# Mutations in a minibinder against a BrnT family toxin

The target is a BrnT family toxin, from a bacterial toxin-antitoxin system. Its binding site combines hydrophobic strand residues, a histidine-bearing helix and many arginines.

Target sequence: MKIKRFDWDNTNIEHIARHNVTPDEAEEAFIDALFRKGRDRRLLVYGVTDAGRYLLVVVILKPDGVARVITARDMSRSERRYYLREKGVW

Starting minibinder, 88 residues: MSEKLEKLLMRFMWFLEDNEEEVIKILKEEGFGVFGSVDILVGYFDNKEGKKIIKILKKNRKKLKENKEVLELLNELEKEIEKEEEEQ

The two are predicted to dock like this:
């Protein structure tokens, strides 16, 4: 998976701010992420920020390596359990 | 994917977040194995399943927040999905 840039505007920035997530934190989650491909170029991203926050990020993949962030929030308990199991952290 | 469909999917995800508990309840009663709003958009919302989900949500719109706006969103989303199917 190669993301060349993120497509941010006031709309998606303001939406994820409702979950107390900044664009920087959402981008950090991609560095060592667990990815799940969905339908029609949708991507579910499980990642940990530099500060140790467990985030779930949903993006639409656009042409030319552009990621459009739809939402980003803290993982639920079950989502974090899934992530840790898949990463081999018991 | 057209710019219009992208914006509608973003609005749809936000609607799902705002109505998460009720939407999950509605879809589970219809036999879907969903655990969260992201499962709906990422895991089930393709051409066929998306149209089924839209129909189910329209039928139950009075249980959802801002049901008039919800109906408009769902109608526009269904139209754009069908339009993209035709264009392939």

All structures and binding effects here are computed, not measured, and may not hold in reality. Each step mutates the current lead, initially the starting design.

Step 1. The binder receives leucine in place of Glu17, tyrosine in place of Asp18 and methionine in place of Val38. Glu17 hydrogen-bonds to target His15, His19 and Thr71, Asp18 forms a salt bridge with target Arg18, and Val38 rests against target Leu44, Leu56 and Val58. Predicted binding is much weaker, and the variant cannot be placed reliably. Losing the acidic contacts may matter, but no mutation is isolated.

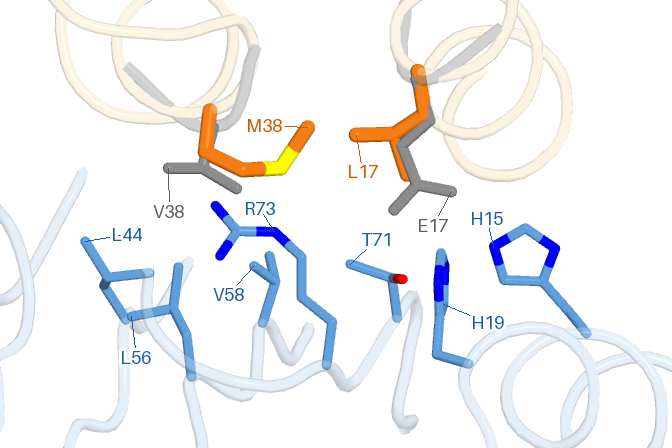
Binder Met38 and Leu17, overlaid on the lead's pose near target His15, His19, Leu56 and Val58, with old side chains gray, new ones orange and target residues blue. The close-ups each come from a single predicted structure, whose polar contacts are dashed; only those that persist from model to model count as bonds in the text.

Step 2. Tyrosine goes in place of Trp14, which in the binder's first helix touches target Thr11 and His15 and hydrogen-bonds to His15 and the Ile70 backbone. Predicted binding is essentially unchanged, and the mutation is not kept. Tyrosine retains only the packing against His15, suggesting that those hydrogen bonds are dispensable.

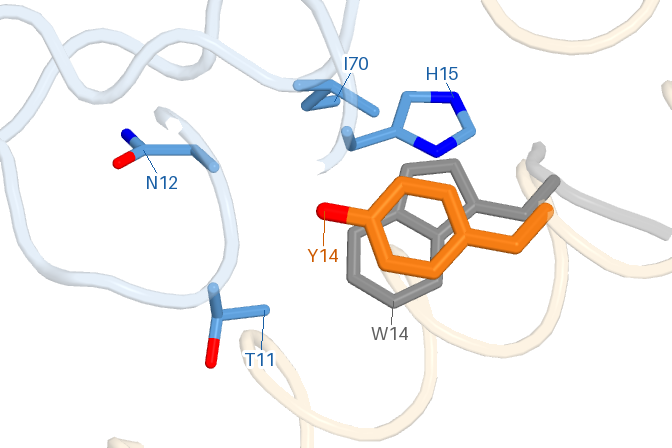
Tyrosine in place of binder Trp14, near target Thr11, His15 and Ile70.

Step 3. The mutation is tyrosine in place of binder Glu6, which forms salt bridges with target Lys62 and Arg68 but lies near the like-charged Asp7. Predicted binding weakens, with no dependable docking position. The salt bridges probably outweigh any repulsion from Asp7.

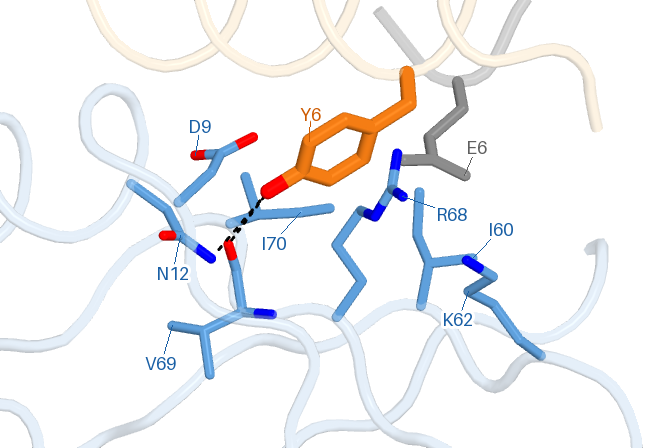
Tyrosine in place of binder Glu6, near target Ile60, Lys62 and Arg68.

Step 4. The binder takes tryptophan in place of Glu6, serine in place of Glu17 and lysine in place of Asn47. Glu6 pairs with target Lys62 and Arg68, Glu17 bonds to target His15, His19 and Thr71, and Asn47 has no lasting contact. The result is much weaker predicted binding and an uncertain placement. Removing both glutamates is a plausible cause.

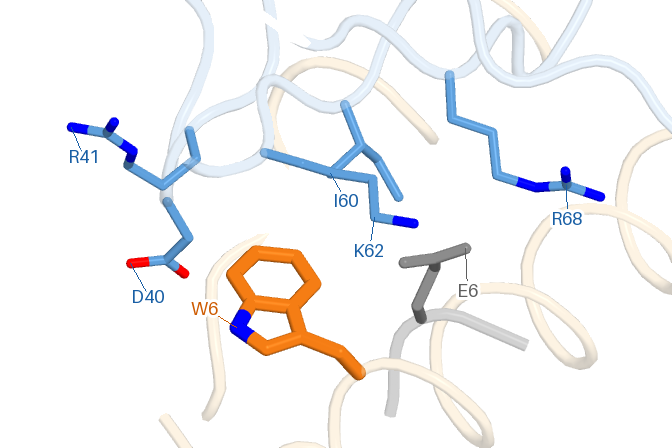
Tryptophan in place of binder Glu6, near target Ile60, Lys62 and Arg68.

Step 5. Leucine is put in place of Tyr44, a residue of the binder's second helix with no persistent target contact. Predicted binding is far weaker, and no clear complex emerges. The contacts do not explain this, although the ring might support the binder's own fold.

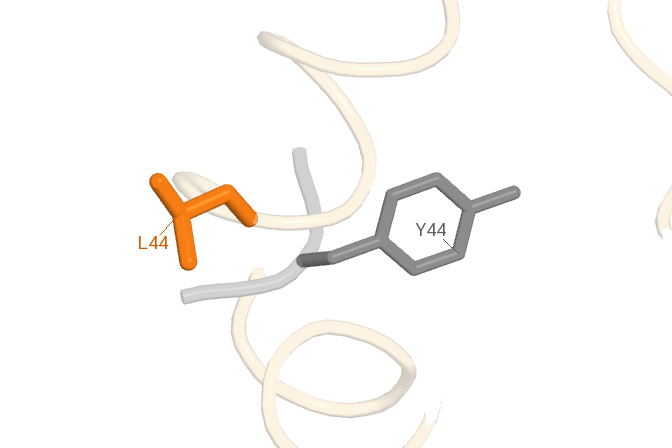
Leucine in place of binder Tyr44, with no target residue close enough to draw.

Step 6. Glutamate stands in place of Phe45, a binder loop residue with a backbone hydrogen bond to target Arg42. Binding is predicted to be much weaker, and the new contacts are unresolved. Nearby arginines apparently do not compensate for exchanging a hydrophobic ring for an acid.

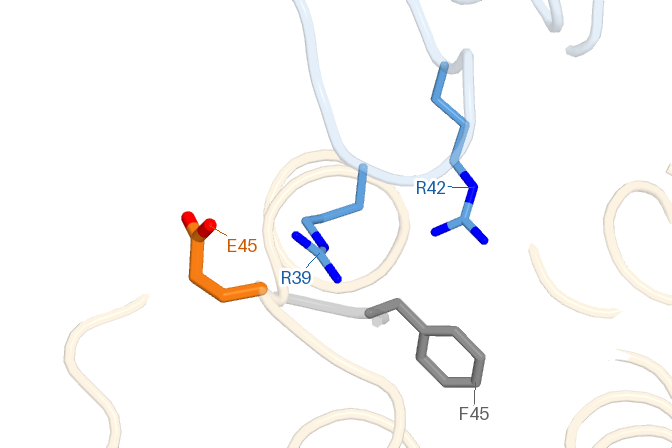
Glutamate in place of binder Phe45, overlaid on the lead's pose near target Arg39 and Arg42.

Step 7. The binder's first helix gets arginine in place of Glu6, phenylalanine in place of Leu9 and aspartate in place of Glu17. The originals meet, respectively, target Lys62 and Arg68, Arg42, and the two histidines with Thr71. Predicted binding weakens sharply, leaving the orientation uncertain. Arginine may repel its basic neighbors and aspartate may be too short, but the effects are inseparable.

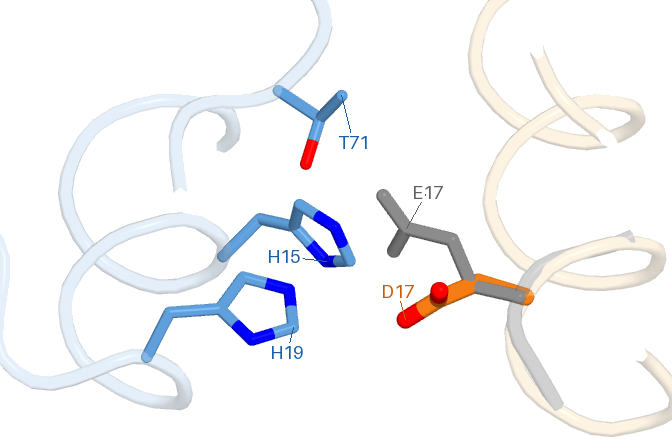
Aspartate in place of binder Glu17, overlaid on the lead's pose near target His15, His19 and Thr71.

Step 8. This step puts tyrosine in place of binder Phe45, the backbone partner of target Arg42. Predicted binding is weaker. Tyrosine only grazes target Arg39 and Arg42, the binder shifts, and its Val38 leaves target Leu44, Leu56 and Val58. Even an added hydroxyl seems enough to unseat this region.

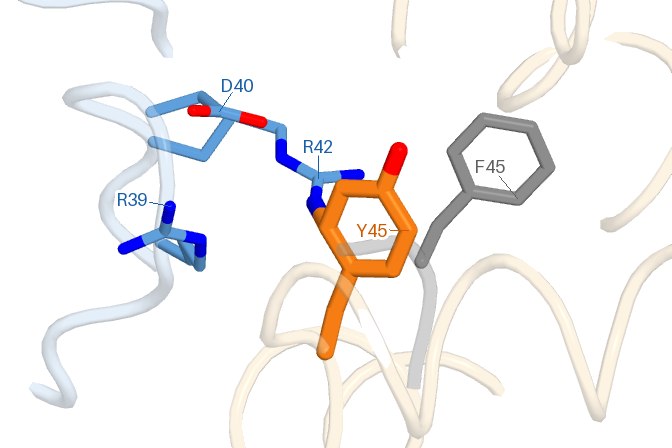
Tyrosine in place of binder Phe45, near target Arg39, Asp40 and Arg42.

Step 9. The binder carries arginine in place of Met1, aspartate in place of Glu17 and leucine in place of Phe45. On the target, the originals contact Ile60, the histidines with Thr71, and Arg42, respectively. Weaker predicted binding follows, without a trustworthy placement. A charge beside Ile60, a shorter acid or the missing ring could each contribute.

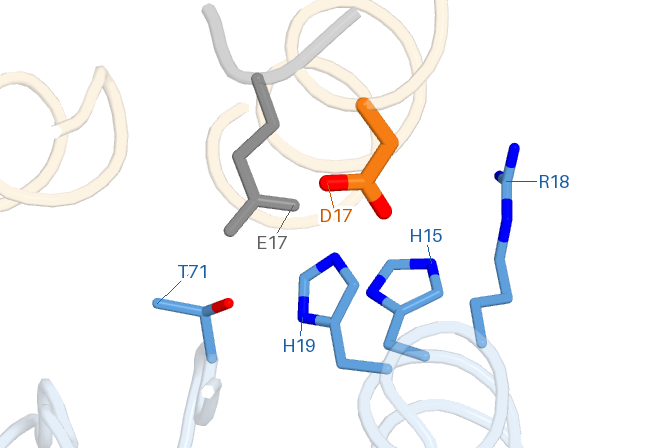
Aspartate in place of binder Glu17, near target His15, His19 and Thr71.

Step 10. The binder mutations are isoleucine in place of both Met1 and Met13, and tyrosine in place of Asp18. Met1 touches target Ile60, Met13 covers target Ile70 and Thr71, and Asp18 pairs with target Arg18. Predicted binding is much weaker, and the interface is undefined. Branched side chains may fit less well than flexible methionines, and tyrosine cannot supply the salt bridge.

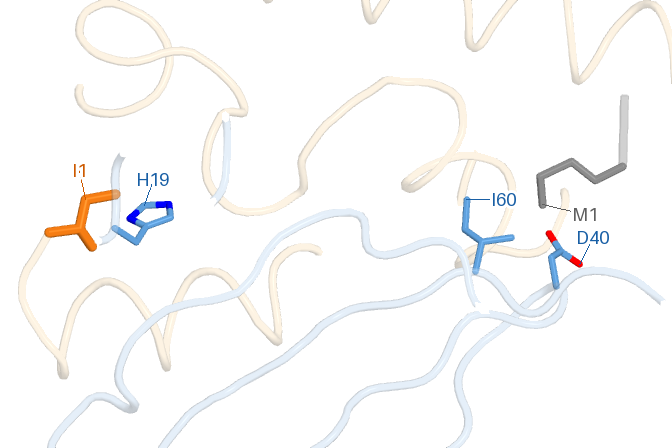
Isoleucine in place of binder Met1, overlaid on the lead's pose with target His19, Asp40 and Ile60.

Step 11. The binder has tyrosine in place of Trp14, threonine in place of Asp18 and aspartate in place of Leu41. Trp14 and Asp18 face the target's histidine-bearing helix, while Leu41 lies against target Arg42 and makes a backbone hydrogen bond there. Predicted binding comes out far weaker, with no settled orientation. Since Tyr14 alone is neutral, the other mutations are the likelier causes.

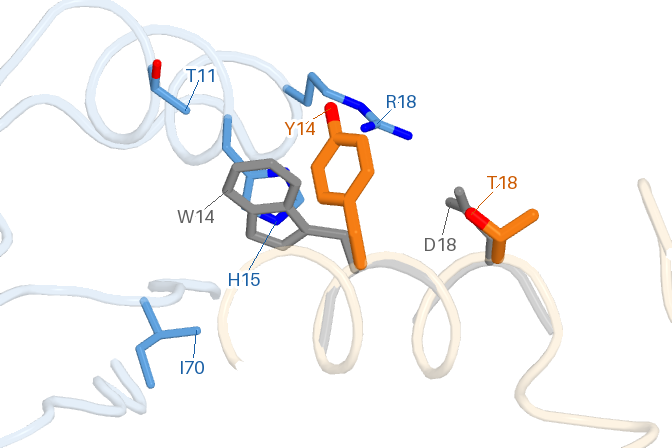
Binder mutations Tyr14 and Thr18, overlaid on the lead's pose near target Thr11, His15 and Arg18.

Step 12. Proline goes in place of binder Asp18 and Asp46, and glutamate in place of Leu41. The aspartates form salt bridges with target Arg18 and Arg39, respectively, and the leucine meets target Arg42. Predicted binding is much weaker, and docking is unreliable. Proline removes both charges and may distort the first helix, though the glutamate could also contribute.

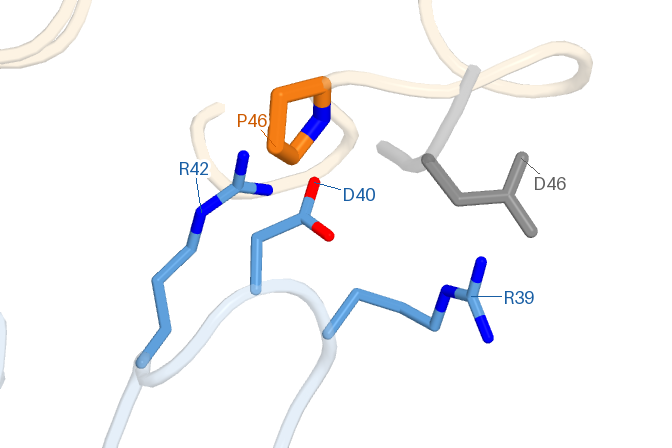
Proline in place of binder Asp46, overlaid on the lead's pose near target Arg39 and Arg42.

Step 13. Tryptophan is introduced in place of binder Val38, which sits on target Leu44, Leu56 and Val58. Predicted binding becomes weaker, and the ring's contacts cannot be established. Though hydrophobic, it is probably too bulky for this spot.

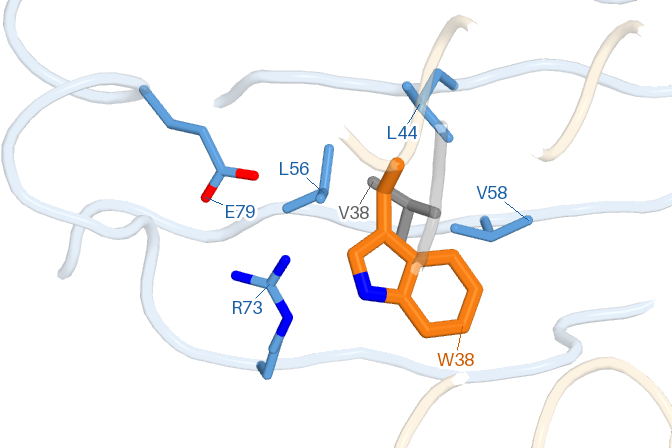
Tryptophan in place of binder Val38, near target Leu44, Leu56 and Val58.

Step 14. Aspartate is used in place of binder Phe45, which has the backbone bond to target Arg42. The variant shows weaker predicted binding and no dependable placement. Together with the glutamate and tyrosine results, this suggests that the position disfavors added polarity.

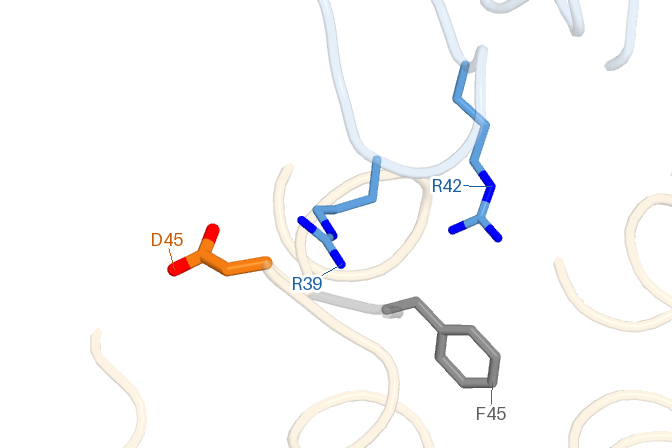
Aspartate in place of binder Phe45, overlaid on the lead's pose near target Arg39 and Arg42.

Step 15. The binder receives leucine in place of both Trp14 and Val38, and tyrosine in place of Phe45. The originals contact the target around His15, the Leu44 patch and Arg42, respectively. Predicted binding is far weaker, with the geometry unresolved. Tyr45 is already unfavorable alone, and the leucines may add to the loss.

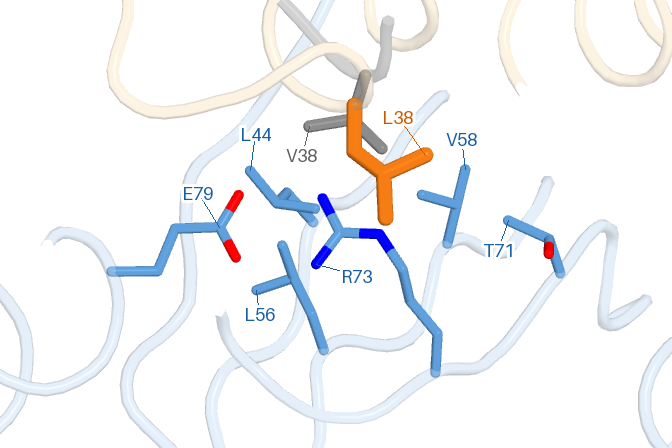
Leucine in place of binder Val38, near target Leu44, Leu56 and Val58.

Step 16. The current lead, still the starting design, takes tyrosine in place of Trp14, threonine in place of Ile40 and alanine in place of Gly43. Trp14 contacts target Thr11, His15 and Ile70, while the other two, in the second helix, have no regular target partner. Predicted binding is much stronger, and all three mutations enter the current lead. Tyr14 lies against target Thr11 and His15, and Thr40 just brushes target Leu44. Ala43 packs against that leucine and forms a backbone-to-backbone hydrogen bond with target Arg39. The binder shifts, so that its Val38 leaves the hydrophobic patch while its Asp39 reaches target Leu56 and Val58 and forms a salt bridge with Arg73. Alanine may steady the helix and add a useful methyl group, but its share cannot be separated from the others.

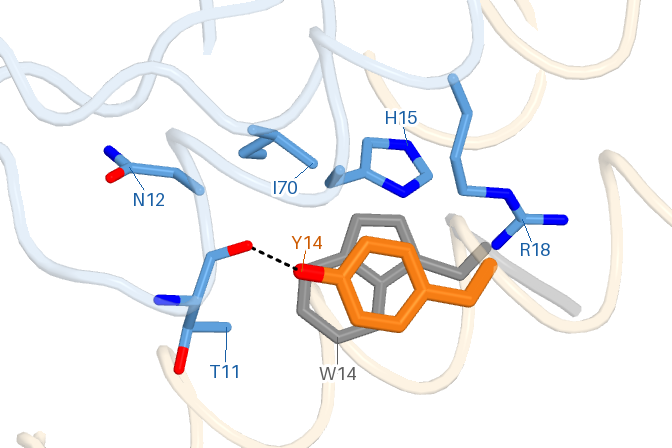
Tyrosine in place of binder Trp14, near target Thr11, Asn12, His15, Arg18 and Ile70.

Step 17. Tryptophan goes in place of binder Leu9, now in only faint contact with target Arg42 and Ile60. Against the current lead, predicted binding is much weaker, and no reliable complex results. Light contact apparently does not imply room for a large ring.

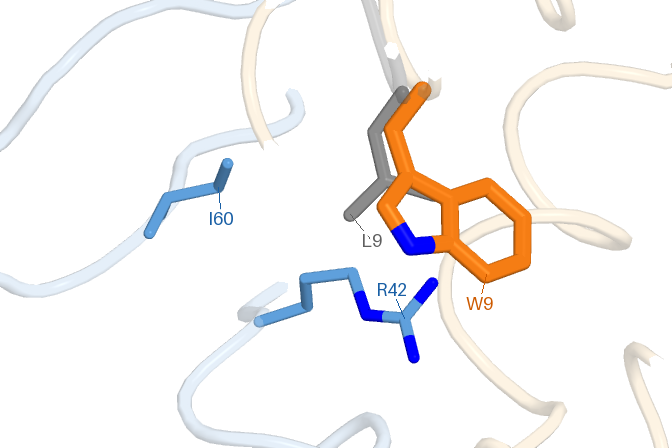
Tryptophan in place of binder Leu9, near target Arg42 and Ile60.

Step 18. Leucine is put in place of binder Tyr44, which now rests on target Gly38 and Leu44 and has a backbone hydrogen bond to Arg39. Predicted binding weakens greatly. The leucine touches target Arg36 and Leu44, without the Gly38 contact or that bond. Binder Asp39 moves from target Leu56 and Val58 to Thr71, binder Ser37 bonds to target Arg73, and binder Thr40 settles against target Leu44. These gains do not compensate, perhaps because the tyrosine ring helps position the second helix.

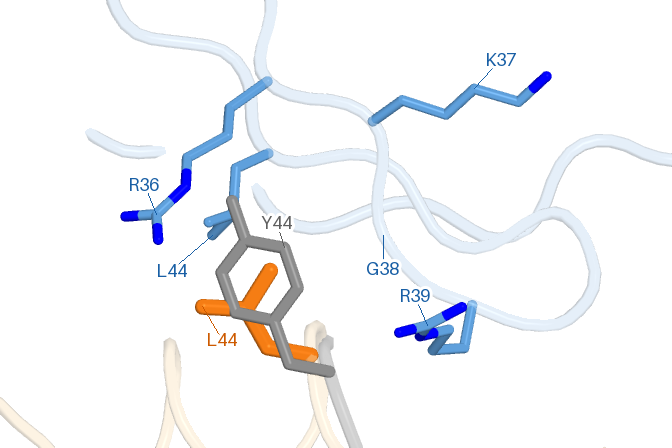
Leucine in place of binder Tyr44, near target Arg36, Gly38, Arg39 and Leu44.

Step 19. Glutamine goes in place of binder Asp39, which touches target Leu56 and Val58 and forms a salt bridge with Arg73. Predicted binding is stronger, and the variant becomes the current lead. Glutamine lies against target Val58 and Arg73 and hydrogen-bonds to the arginine. A longer, neutral side chain probably suits the edge of a hydrophobic patch better than a charge does.

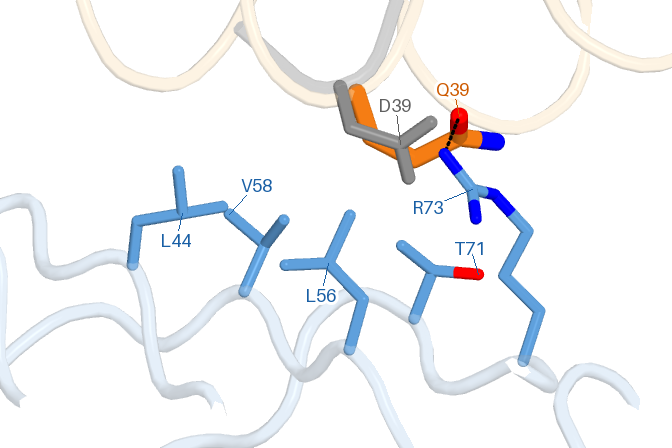
Glutamine in place of binder Asp39, near target Leu56, Val58 and Arg73.

The best design is that of step 19, which carries Tyr14, Gln39, Thr40 and Ala43 and has much stronger predicted binding than the start.

Final sequence: MSEKLEKLLMRFMYFLEDNEEEVIKILKEEGFGVFGSVQTLVAYFDNKEGKKIIKILKKNRKKLKENKEVLELLNELEKEIEKEEEEQ

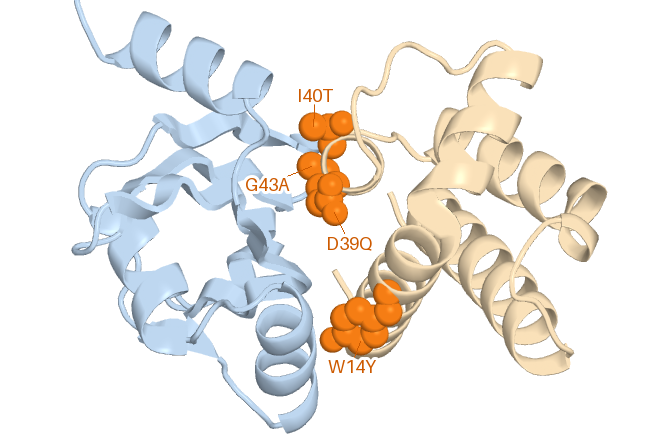
The final complex, with the target pale blue, the binder pale orange and the mutated side chains as orange spheres.

The predictions favor a first binder helix that combines acids with hydrophobic side chains. Glu6 pairs with target Lys62 and Arg68, Glu17 with target His15, His19 and Thr71, and Asp18 with target Arg18. Binder Met1 and Leu9 cover target Ile60, while binder Met10 and Met13 cover target Ile70. Either tyrosine or tryptophan at position 14 can meet target His15.

In and after the binder's second helix, they favor a neutral amide at 39 beside target Arg73, tyrosine at 44 against target Gly38 and Leu44, and phenylalanine at 45. Thr40 and Ala43 are supported only jointly, in the presence of Tyr14. Backbone hydrogen bonds tie this segment to target Arg39 and Arg42. The predictions argue against removing Glu6, placing tryptophan at 9 or 38, and using leucine at 44 or an acid or tyrosine at 45. Replacing Glu17 or Asp18 also looks unfavorable, though that evidence comes only from combined mutations.